# Side-chain substitutions in a minibinder against a MazG domain protein

The target was a MazG nucleotide pyrophosphohydrolase domain-containing protein from Streptomycetaceae: MDSRTWESVDHLVAWLDEQSTQSPREERLLRLLKLSEEVGEVGAAVIGATGQNPRKGVTHTWEDVQHELCDVVFSALVALRTLTPDAARVFADRLAYVEQRSAASRRPIDGPRETAAKSPEKAPDRAPDKSPEEA

The starting design was a 92-residue minibinder: SEAEEKRRANRQAGIQHIFAILRRGIARYREQVAAARGAGRVLTEAQKRRQIKAFRANFRFQKAIGKELLESLFEGVLTPANEAEMQRLLSV

This is the structural model for those sequences.
């Protein structure tokens, strides 16, 4: 993500802080609440693009979905920058972590394997609950 | 004092803003559930249930944040009307 994007986010958050009549804790909560609303708008746009609601039919395009996704990304950057002045570094570090984890998962499969030891074990229903925010 | 009245007015306006966000969230959640239930041949029954589960999880998240925000904003301006409206919106 380039520096111009982070500069724009910095300027917007500074402007929002100047306009705010709420405490810093309340602003953090509000900006996270706004993010959740934008995620809801993506869902509405997908329903409209697929015509999933038979009474309404197709009411959106996939370009509308792209626009709502941009709003989600922007709202998330605003929320992150509200939480930390180091938002750019936090994002870059998290991206690097995800890339490293993905690369480790793509290890080559060796030749034919013996199948005798490979009955499916009953997997636990899930790994211990890890939210998307845990690495 | 006038400063205190302005602070209370700002907090009350904030409360009304959050109520508006939650009302929009309720309307969207209801529309999304209805669209999933009415998806007919577009979605399998398993896909409908998964989609509804995802919509409900997001809506519960909105309510949790909205509750925390409203409780913070209620300081100094709590009224029976504000409390009743919060309980009504959160009970959906």
């Amino acid at each position: 993500m380039d520096s111009r994007t982070w500069e724009s986010v910095d300027h917007l958050v500074a402007w929002l802080d100047e306009q705010s009549t709420q405490s810093p804790r309340e602003e953090r909560l509000l900006r996270l609440l706004k993010l959740s609303e934008e995620v809801g708008e993506v869902g509405a746009a997908v329903i409209g693009a697929t015509g999933q609601n038979p009474r309404k039919g197709v009411t959106h395009t996939w370009e509308d979905v792209q626009h709502e996704l941009c709003d989600v990304v922007f709202s998330a950057l605003v929320a992150l920058r509200t939480l930390t002045p180091d938002a750019a570094r936090v994002f870059a570090d998290r991206l690097a972590y995800v890339e490293q984890r993905s690369a480790a998962s793509r290890r080559p499969i060796d030749g034919p394997r013996e199948t005798a030891a490979k009955s499916p074990e009953k997997a636990p229903d899930r790994a211990p609950d890890k939210s998307p925010e845990e690495a | 004092s006038e400063a205190e009245e302005k602070r209370r007015a700002n907090r009350q306006a904030g409360i009304q803003h959050i109520f508006a966000i939650l009302r929009r969230g309720i309307a969207r959640y209801r529309e999304q559930v209805a669209a999933a239930r009415g998806a007919g041949r577009v979605l399998t029954e398993a896909q409908k249930r998964r989609q509804i589960k995802a919509f409900r999880a997001n809506f519960r998240f909105q309510k949790a944040i909205g509750k925390e925000l409203l409780e913070s904003l209620f300081e100094g301006v709590l009224t029976p009307a504000n409390e009743a409206e919060m309980q009504r919106l959160l009970s959906v």

The binder laid its first two helices along a mostly helical stretch of the target. That surface ran from Glu26, past Leu29, Leu30, Leu33 and Ser36, through acidic Glu37 and Glu41, to Ile47 and a loop carrying Gln52. All structures and binding effects here were computed, not measured.

## Gln32 to Asp and Gln62 to Leu

Binder Gln32 hydrogen-bonded to the backbone of target Gly40 and leaned on Ile47, while binder Gln62 touched target Leu33 and hydrogen-bonded to Ser36. The variant was predicted to reduce affinity. No reliable pose emerged. Neither replacement can donate a side-chain hydrogen bond, which may have mattered at either position.

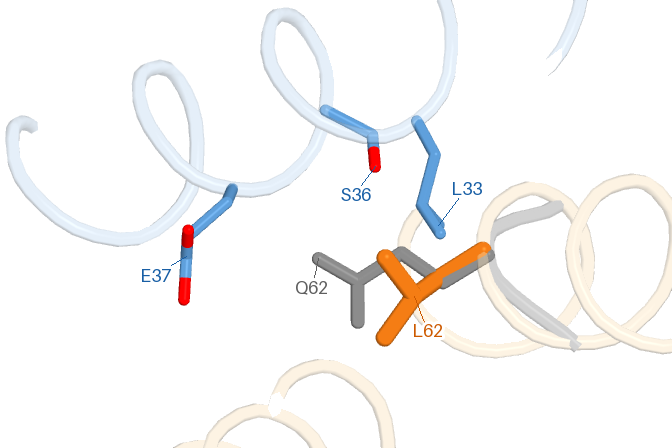
Gln62 to Leu overlaid on the starting pose near target Leu33, Ser36 and Glu37, with the old side chain gray, the new one orange and target residues blue. Only one of the repeated predictions is pictured each time, with dashes for its possible hydrogen bonds; the description keeps to bonds found in a majority of the models.

## Glu31 to Met and Phe55 to Tyr

Binder Glu31 made polar contacts with target Asn53 and Lys56, and binder Phe55 rested on target Ile47. With both substitutions applied, predicted binding was maintained. Met31 settled against target Ala44 and Ile47, while Tyr55 only grazed Ile47 and Gln52. Gains and losses may have canceled, and the starting design stayed.

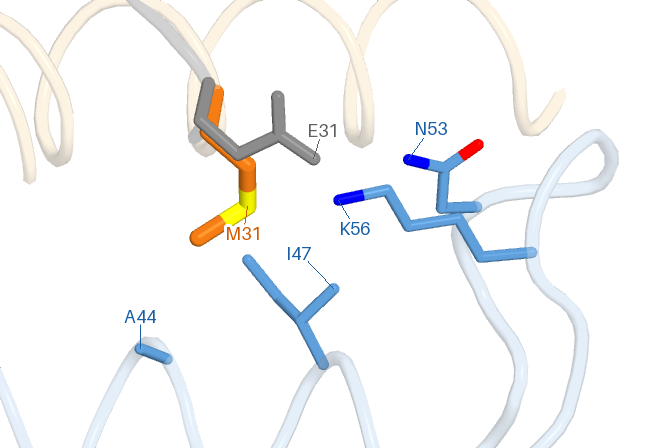
Glu31 to Met, with target Ala44, Ile47, Asn53 and Lys56.

## Val42 to Leu and Ala64 to Arg

Neither Val42, in a binder loop, nor Ala64, in helix 2, had a lasting target contact. Predicted binding improved, and this variant became the working design. The longer Leu42 reached target Gln52, and binder Glu68 added packing against target Arg25. Arg64 found no partner, making leucine the likelier contributor, though neither was tested alone.

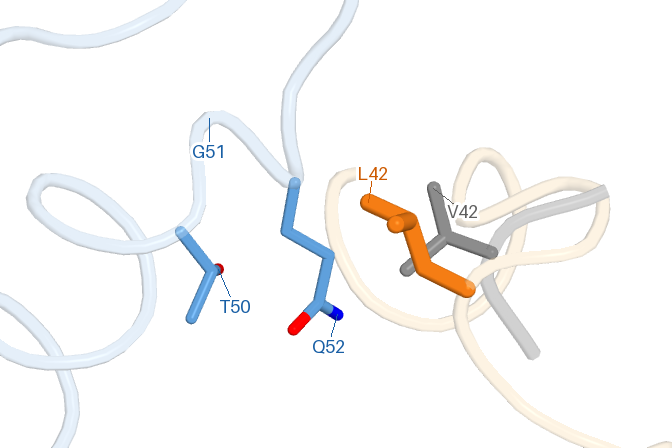
Val42 to Leu, with target Thr50, Gly51 and Gln52.

## Gly38 to Asn and Gln62 to Arg

Gly38, in helix 1, brushed target Gln52 and Pro54, while Gln62 held target Ser36 and Leu33. The pair came out as affinity-reducing in the prediction and was dropped. Asn38 met target Pro54. Arg62 lay against target Leu33 and Glu37 but gave up the Ser36 hydrogen bonds, a plausible cost, and helix 1 lost several contacts.

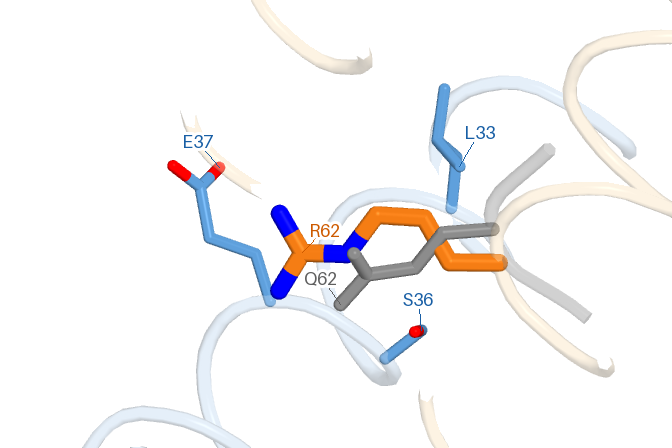
Gln62 to Arg, with target Leu33, Ser36 and Glu37.

## Gln62 to Asp and Ser72 to Asp

Binder Gln62 and Ser72 hydrogen-bonded to target Ser36 and Glu26, respectively. With two aspartates in their place, binding was expected to be greatly reduced. The complex could not be modeled with confidence. Carboxylates introduced near target Glu37 and Glu26 could have been repelled, although their separate effects were unknown.

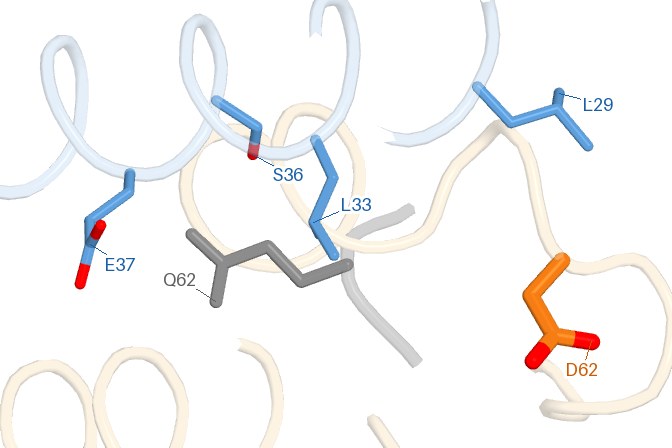
Gln62 to Asp overlaid on the earlier pose, with target Leu29, Leu33, Ser36 and Glu37.

## Arg24 to Phe and Arg50 to Asn

Binder Arg24 formed a salt bridge with target Glu37, whereas binder Arg50 had no regular partner. Predicted binding deteriorated sharply. Phe24 merely skimmed target Glu41, Asn50 stayed out of contact, and binder Gln62 lost its bond to the Ser36 backbone. Removing a positive charge from this acidic patch was the likeliest cause.

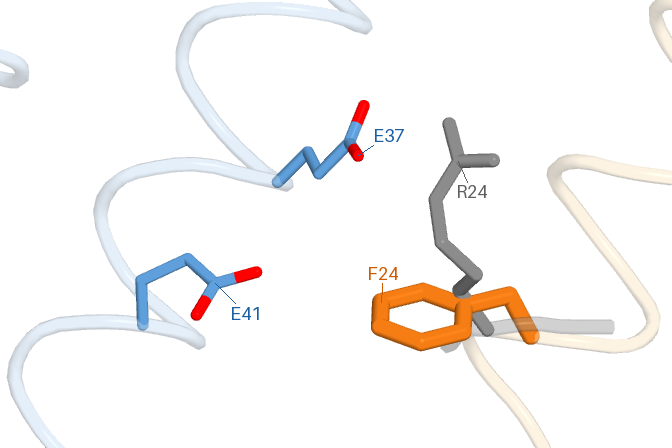
Arg24 to Phe, with target Glu37 and Glu41.

## Gly14 to Met

Gly14, in helix 1, scarcely reached target Gln22. This substitution was predicted to enhance affinity and joined the working design. Met14 packed against target Gln22 and Leu30, while binder His17 lost its hold on Leu30. The flexible nonpolar chain probably filled vacant space, and methionine also suits a helix better than glycine does.

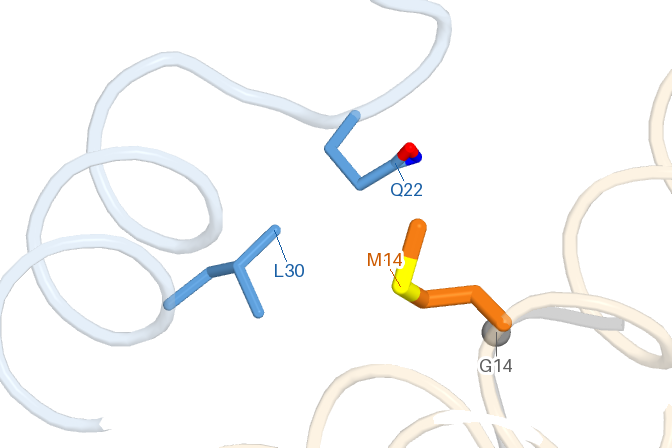
Gly14 to Met, with target Gln22 and Leu30.

## Arg28 to Leu and Gln32 to Ser

Binder Arg28 paired with target Glu41 and lay over Gly40 and Ala44, while binder Gln32 engaged target Gly40 and Ile47. With both replaced, modeled binding was maintained, and the variant was not kept. Leu28 still covered Gly40, but Ser32 hardly reached Ile47. Binder Arg24 switched from target Glu37 to Glu41, perhaps compensating for the missing arginine.

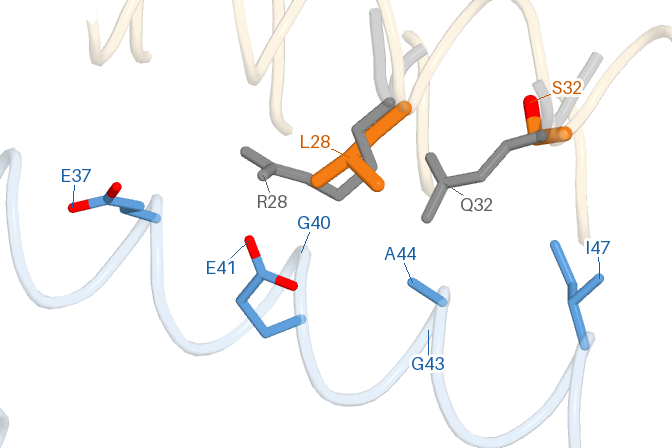
Arg28 to Leu and Gln32 to Ser, with target Glu37, Gly40, Glu41, Ala44 and Ile47.

## Ile65 to Val

Ile65, in helix 2, sat against target Leu29 and Leu33. Predicted binding held steady, and isoleucine stayed. Valine kept only the Leu29 contact. Other binder residues also covered Leu33, which may have made the shorter chain tolerable.

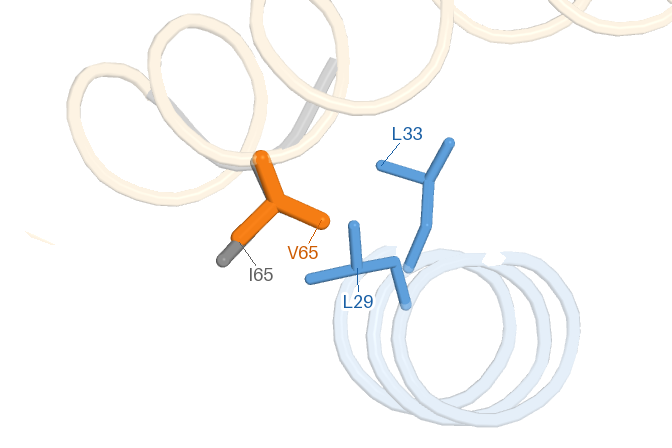
Ile65 to Val, with target Leu29 and Leu33.

## Phe61 to Asn

Phe61, also in helix 2, lay against target Ser36. The substitution was computed to be affinity-neutral and was set aside. Asn61 made no persistent contact, suggesting that the ring had contributed little.

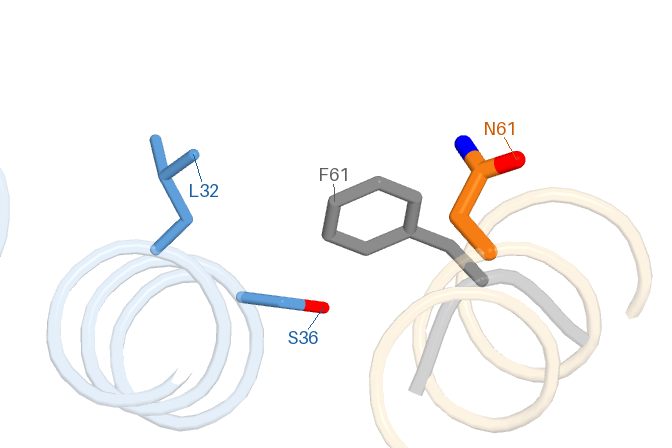
Phe61 to Asn, with target Leu32 and Ser36.

## His17 to Lys and Gln51 to Leu

Binder His17 lightly touched target Leu30 and Lys34, and binder Gln51 hydrogen-bonded to target Gln52. With these substitutions, predicted binding was greatly reduced. Neither new side chain engaged the target. Binder Ala35 lost its backbone hydrogen bond to Gln52, Ala39 its packing there, and Phe55 its contact with target Ile47. The damage clustered near position 51, though Lys17 could have contributed.

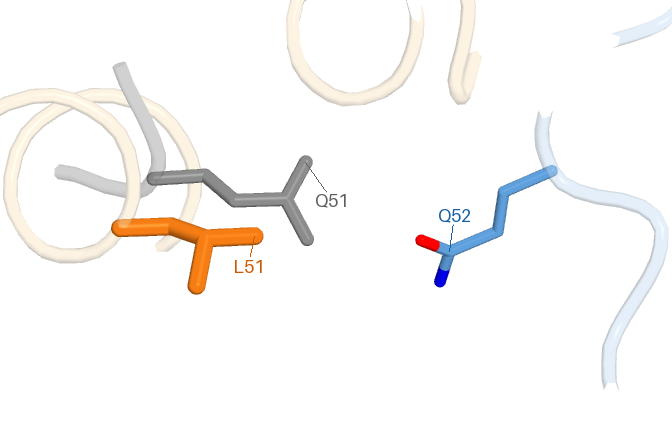
Gln51 to Leu, with target Gln52.

## Met14 to Ile and Leu73 to Arg

Binder Met14 spanned target Gln22 and Leu30, while binder Leu73 grazed target Gln22 and Glu26. Modeled binding deteriorated badly. Ile14 retained only Gln22. Arg73 gained a salt bridge to Glu26, but binder Arg11 lost its own, and binder Asn10 and Asn58 let go of target Thr21 and Ser36. Competition between the arginines, a poorer fit of branched isoleucine, or both could have been responsible.

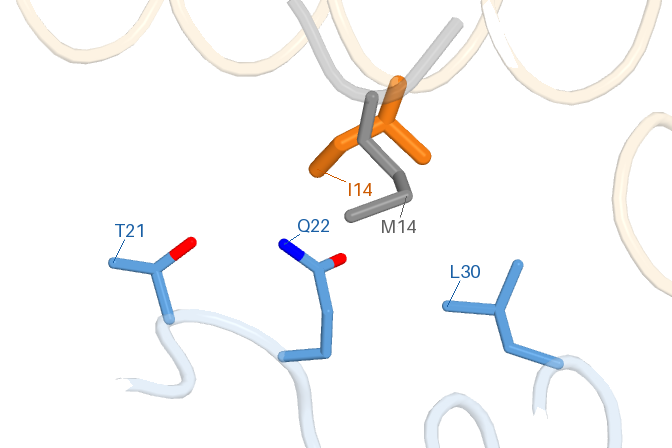
Met14 to Ile, with target Thr21, Gln22 and Leu30.

## Ile18 to Val and Gly38 to Asn

Binder Ile18 packed against target Leu33, and binder Gly38 lay just within reach of target Gln52 and Pro54. The pair was predicted to enhance affinity, and both entered the working design. Val18 now only brushed Leu33, and Asn38 skimmed target Gln52, Asn53 and Pro54, so the contacts did not explain the gain. Asn38 had also appeared beside Arg62, which now looked the likelier cause of that earlier decline.

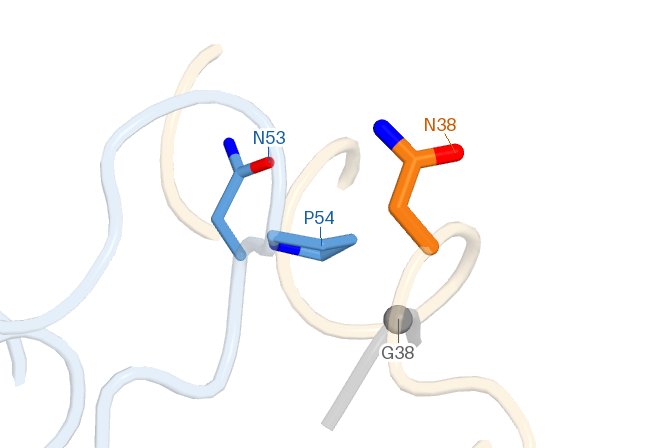
Gly38 to Asn, with target Asn53 and Pro54.

## Phe61 to Trp

Binder Phe61 now touched target Pro124 as well as Ser36. With tryptophan there, binding was expected to be maintained, and the working design stood. Trp61 kept only Ser36, while binder Asn58 lost its bond to that serine and Gln62 its packing on target Leu33. The larger ring apparently offered no net benefit.

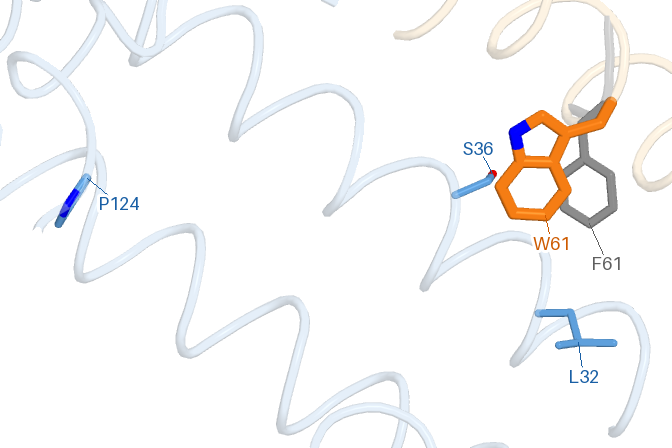
Phe61 to Trp, with target Leu32, Ser36 and Pro124.

## Phe61 to Ala

This variant removed the binder ring that contacted target Ser36 and Pro124. Predicted binding held steady, so phenylalanine remained. Ala61 made no lasting contact. With asparagine and tryptophan also tolerated, this position seemed to carry little of the interface.

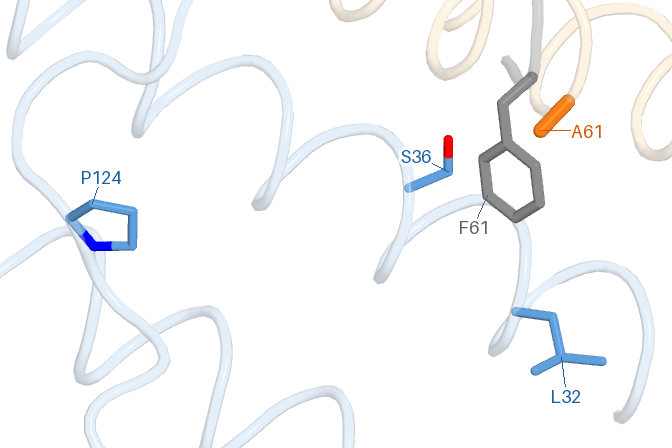
Phe61 to Ala, with target Leu32, Ser36 and Pro124.

## Asn38 to Arg

Binder Asn38 made only glancing contacts with target Gln52, Asn53 and Pro54. Arginine was affinity-neutral in the model and was not adopted. It packed against target Pro54 and Arg55, but bringing two positive charges together may have offset that gain.

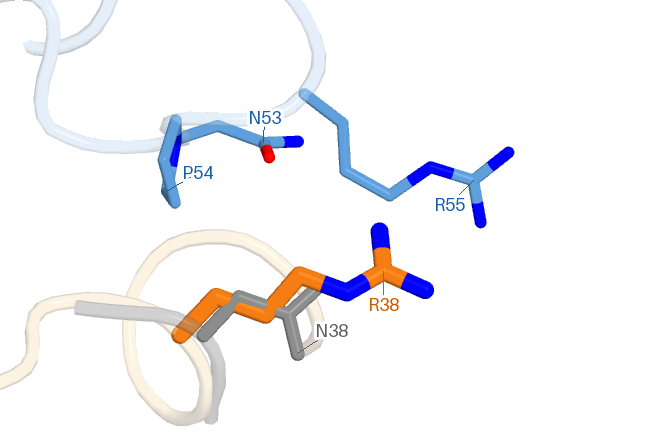
Asn38 to Arg, with target Asn53, Pro54 and Arg55.

## Gln51 to Leu

Binder Gln51 still hydrogen-bonded to target Gln52. With leucine alone substituted, predicted binding fell steeply. Leu51 hardly reached Gln52, and binder Ala35, Ala39 and Leu42 lost their interactions with it. The amide probably held Gln52 in place for its other partners. This substitution could therefore have accounted for the earlier decline alongside Lys17.

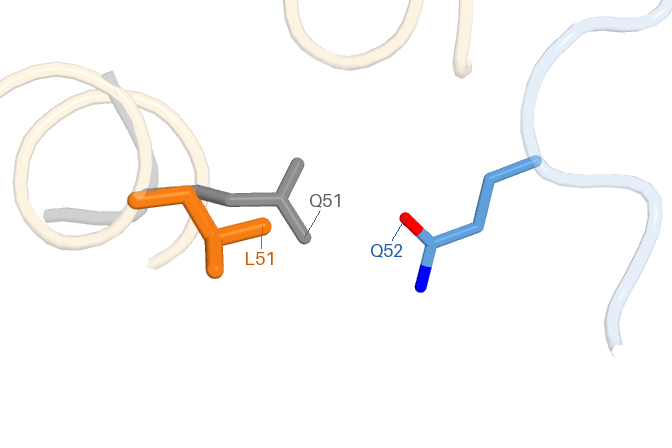
Gln51 to Leu, with target Gln52.

## Asn58 to Thr

Asn58, in helix 2, hydrogen-bonded to target Ser36. Modeled binding held steady, and asparagine was retained. Thr58 only grazed Ser36; binder His17 picked up target Lys34, while Phe55 left target Ile47. The hydrogen bond seemed dispensable, perhaps because Gln62 still touched the serine.

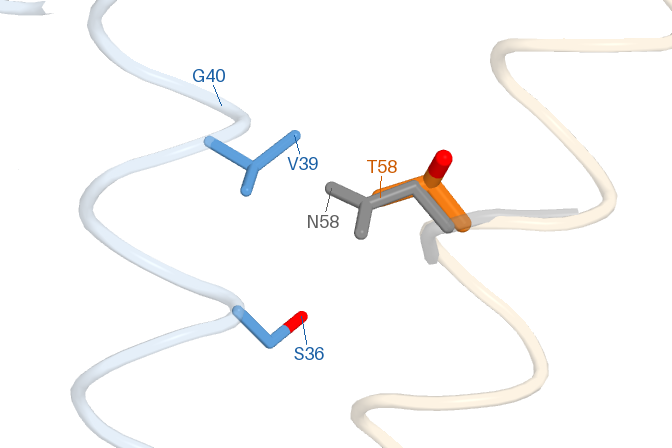
Asn58 to Thr, with target Ser36, Val39 and Gly40.

## The final design and what the target wanted

The best design combined Gly14 to Met, Ile18 to Val, Gly38 to Asn, Val42 to Leu and Ala64 to Arg. It had a confidently modeled interface and was predicted to bind far better than the start: SEAEEKRRANRQAMIQHVFAILRRGIARYREQVAAARNAGRLLTEAQKRRQIKAFRANFRFQKRIGKELLESLFEGVLTPANEAEMQRLLSV

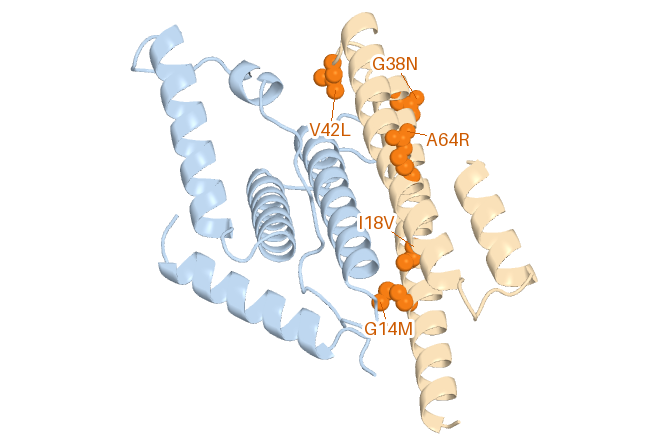
The final complex, with the target pale blue, the binder pale orange and the side chains that differ from the start as orange spheres.

The predictions favored a hydrogen-bonding glutamine at binder position 51, with Ala35, Ala39 and Leu42 gathered around target Gln52. They also favored methionine over glycine at 14, against target Gln22 and Leu30. Those two preferences rested on single substitutions. Nonpolar binder residues at 21, 65 and 69 covered the target's leucine patch, where valine sufficed at 65.

Paired substitutions suggested keeping binder Arg24 opposite target Glu37, Gln62 beside target Ser36 and Leu33, and Arg11 and Ser72 at target Glu26. Binder position 61 accepted very different side chains, 58 tolerated threonine, and 28, 31, 32 and 55 tolerated certain paired changes.

The clearest thing to avoid was leucine at 51. Less certainly, the predictions disfavored aspartates near the target's glutamates, phenylalanine at 24, replacing Gln62, and combining isoleucine at 14 with a second arginine at Glu26.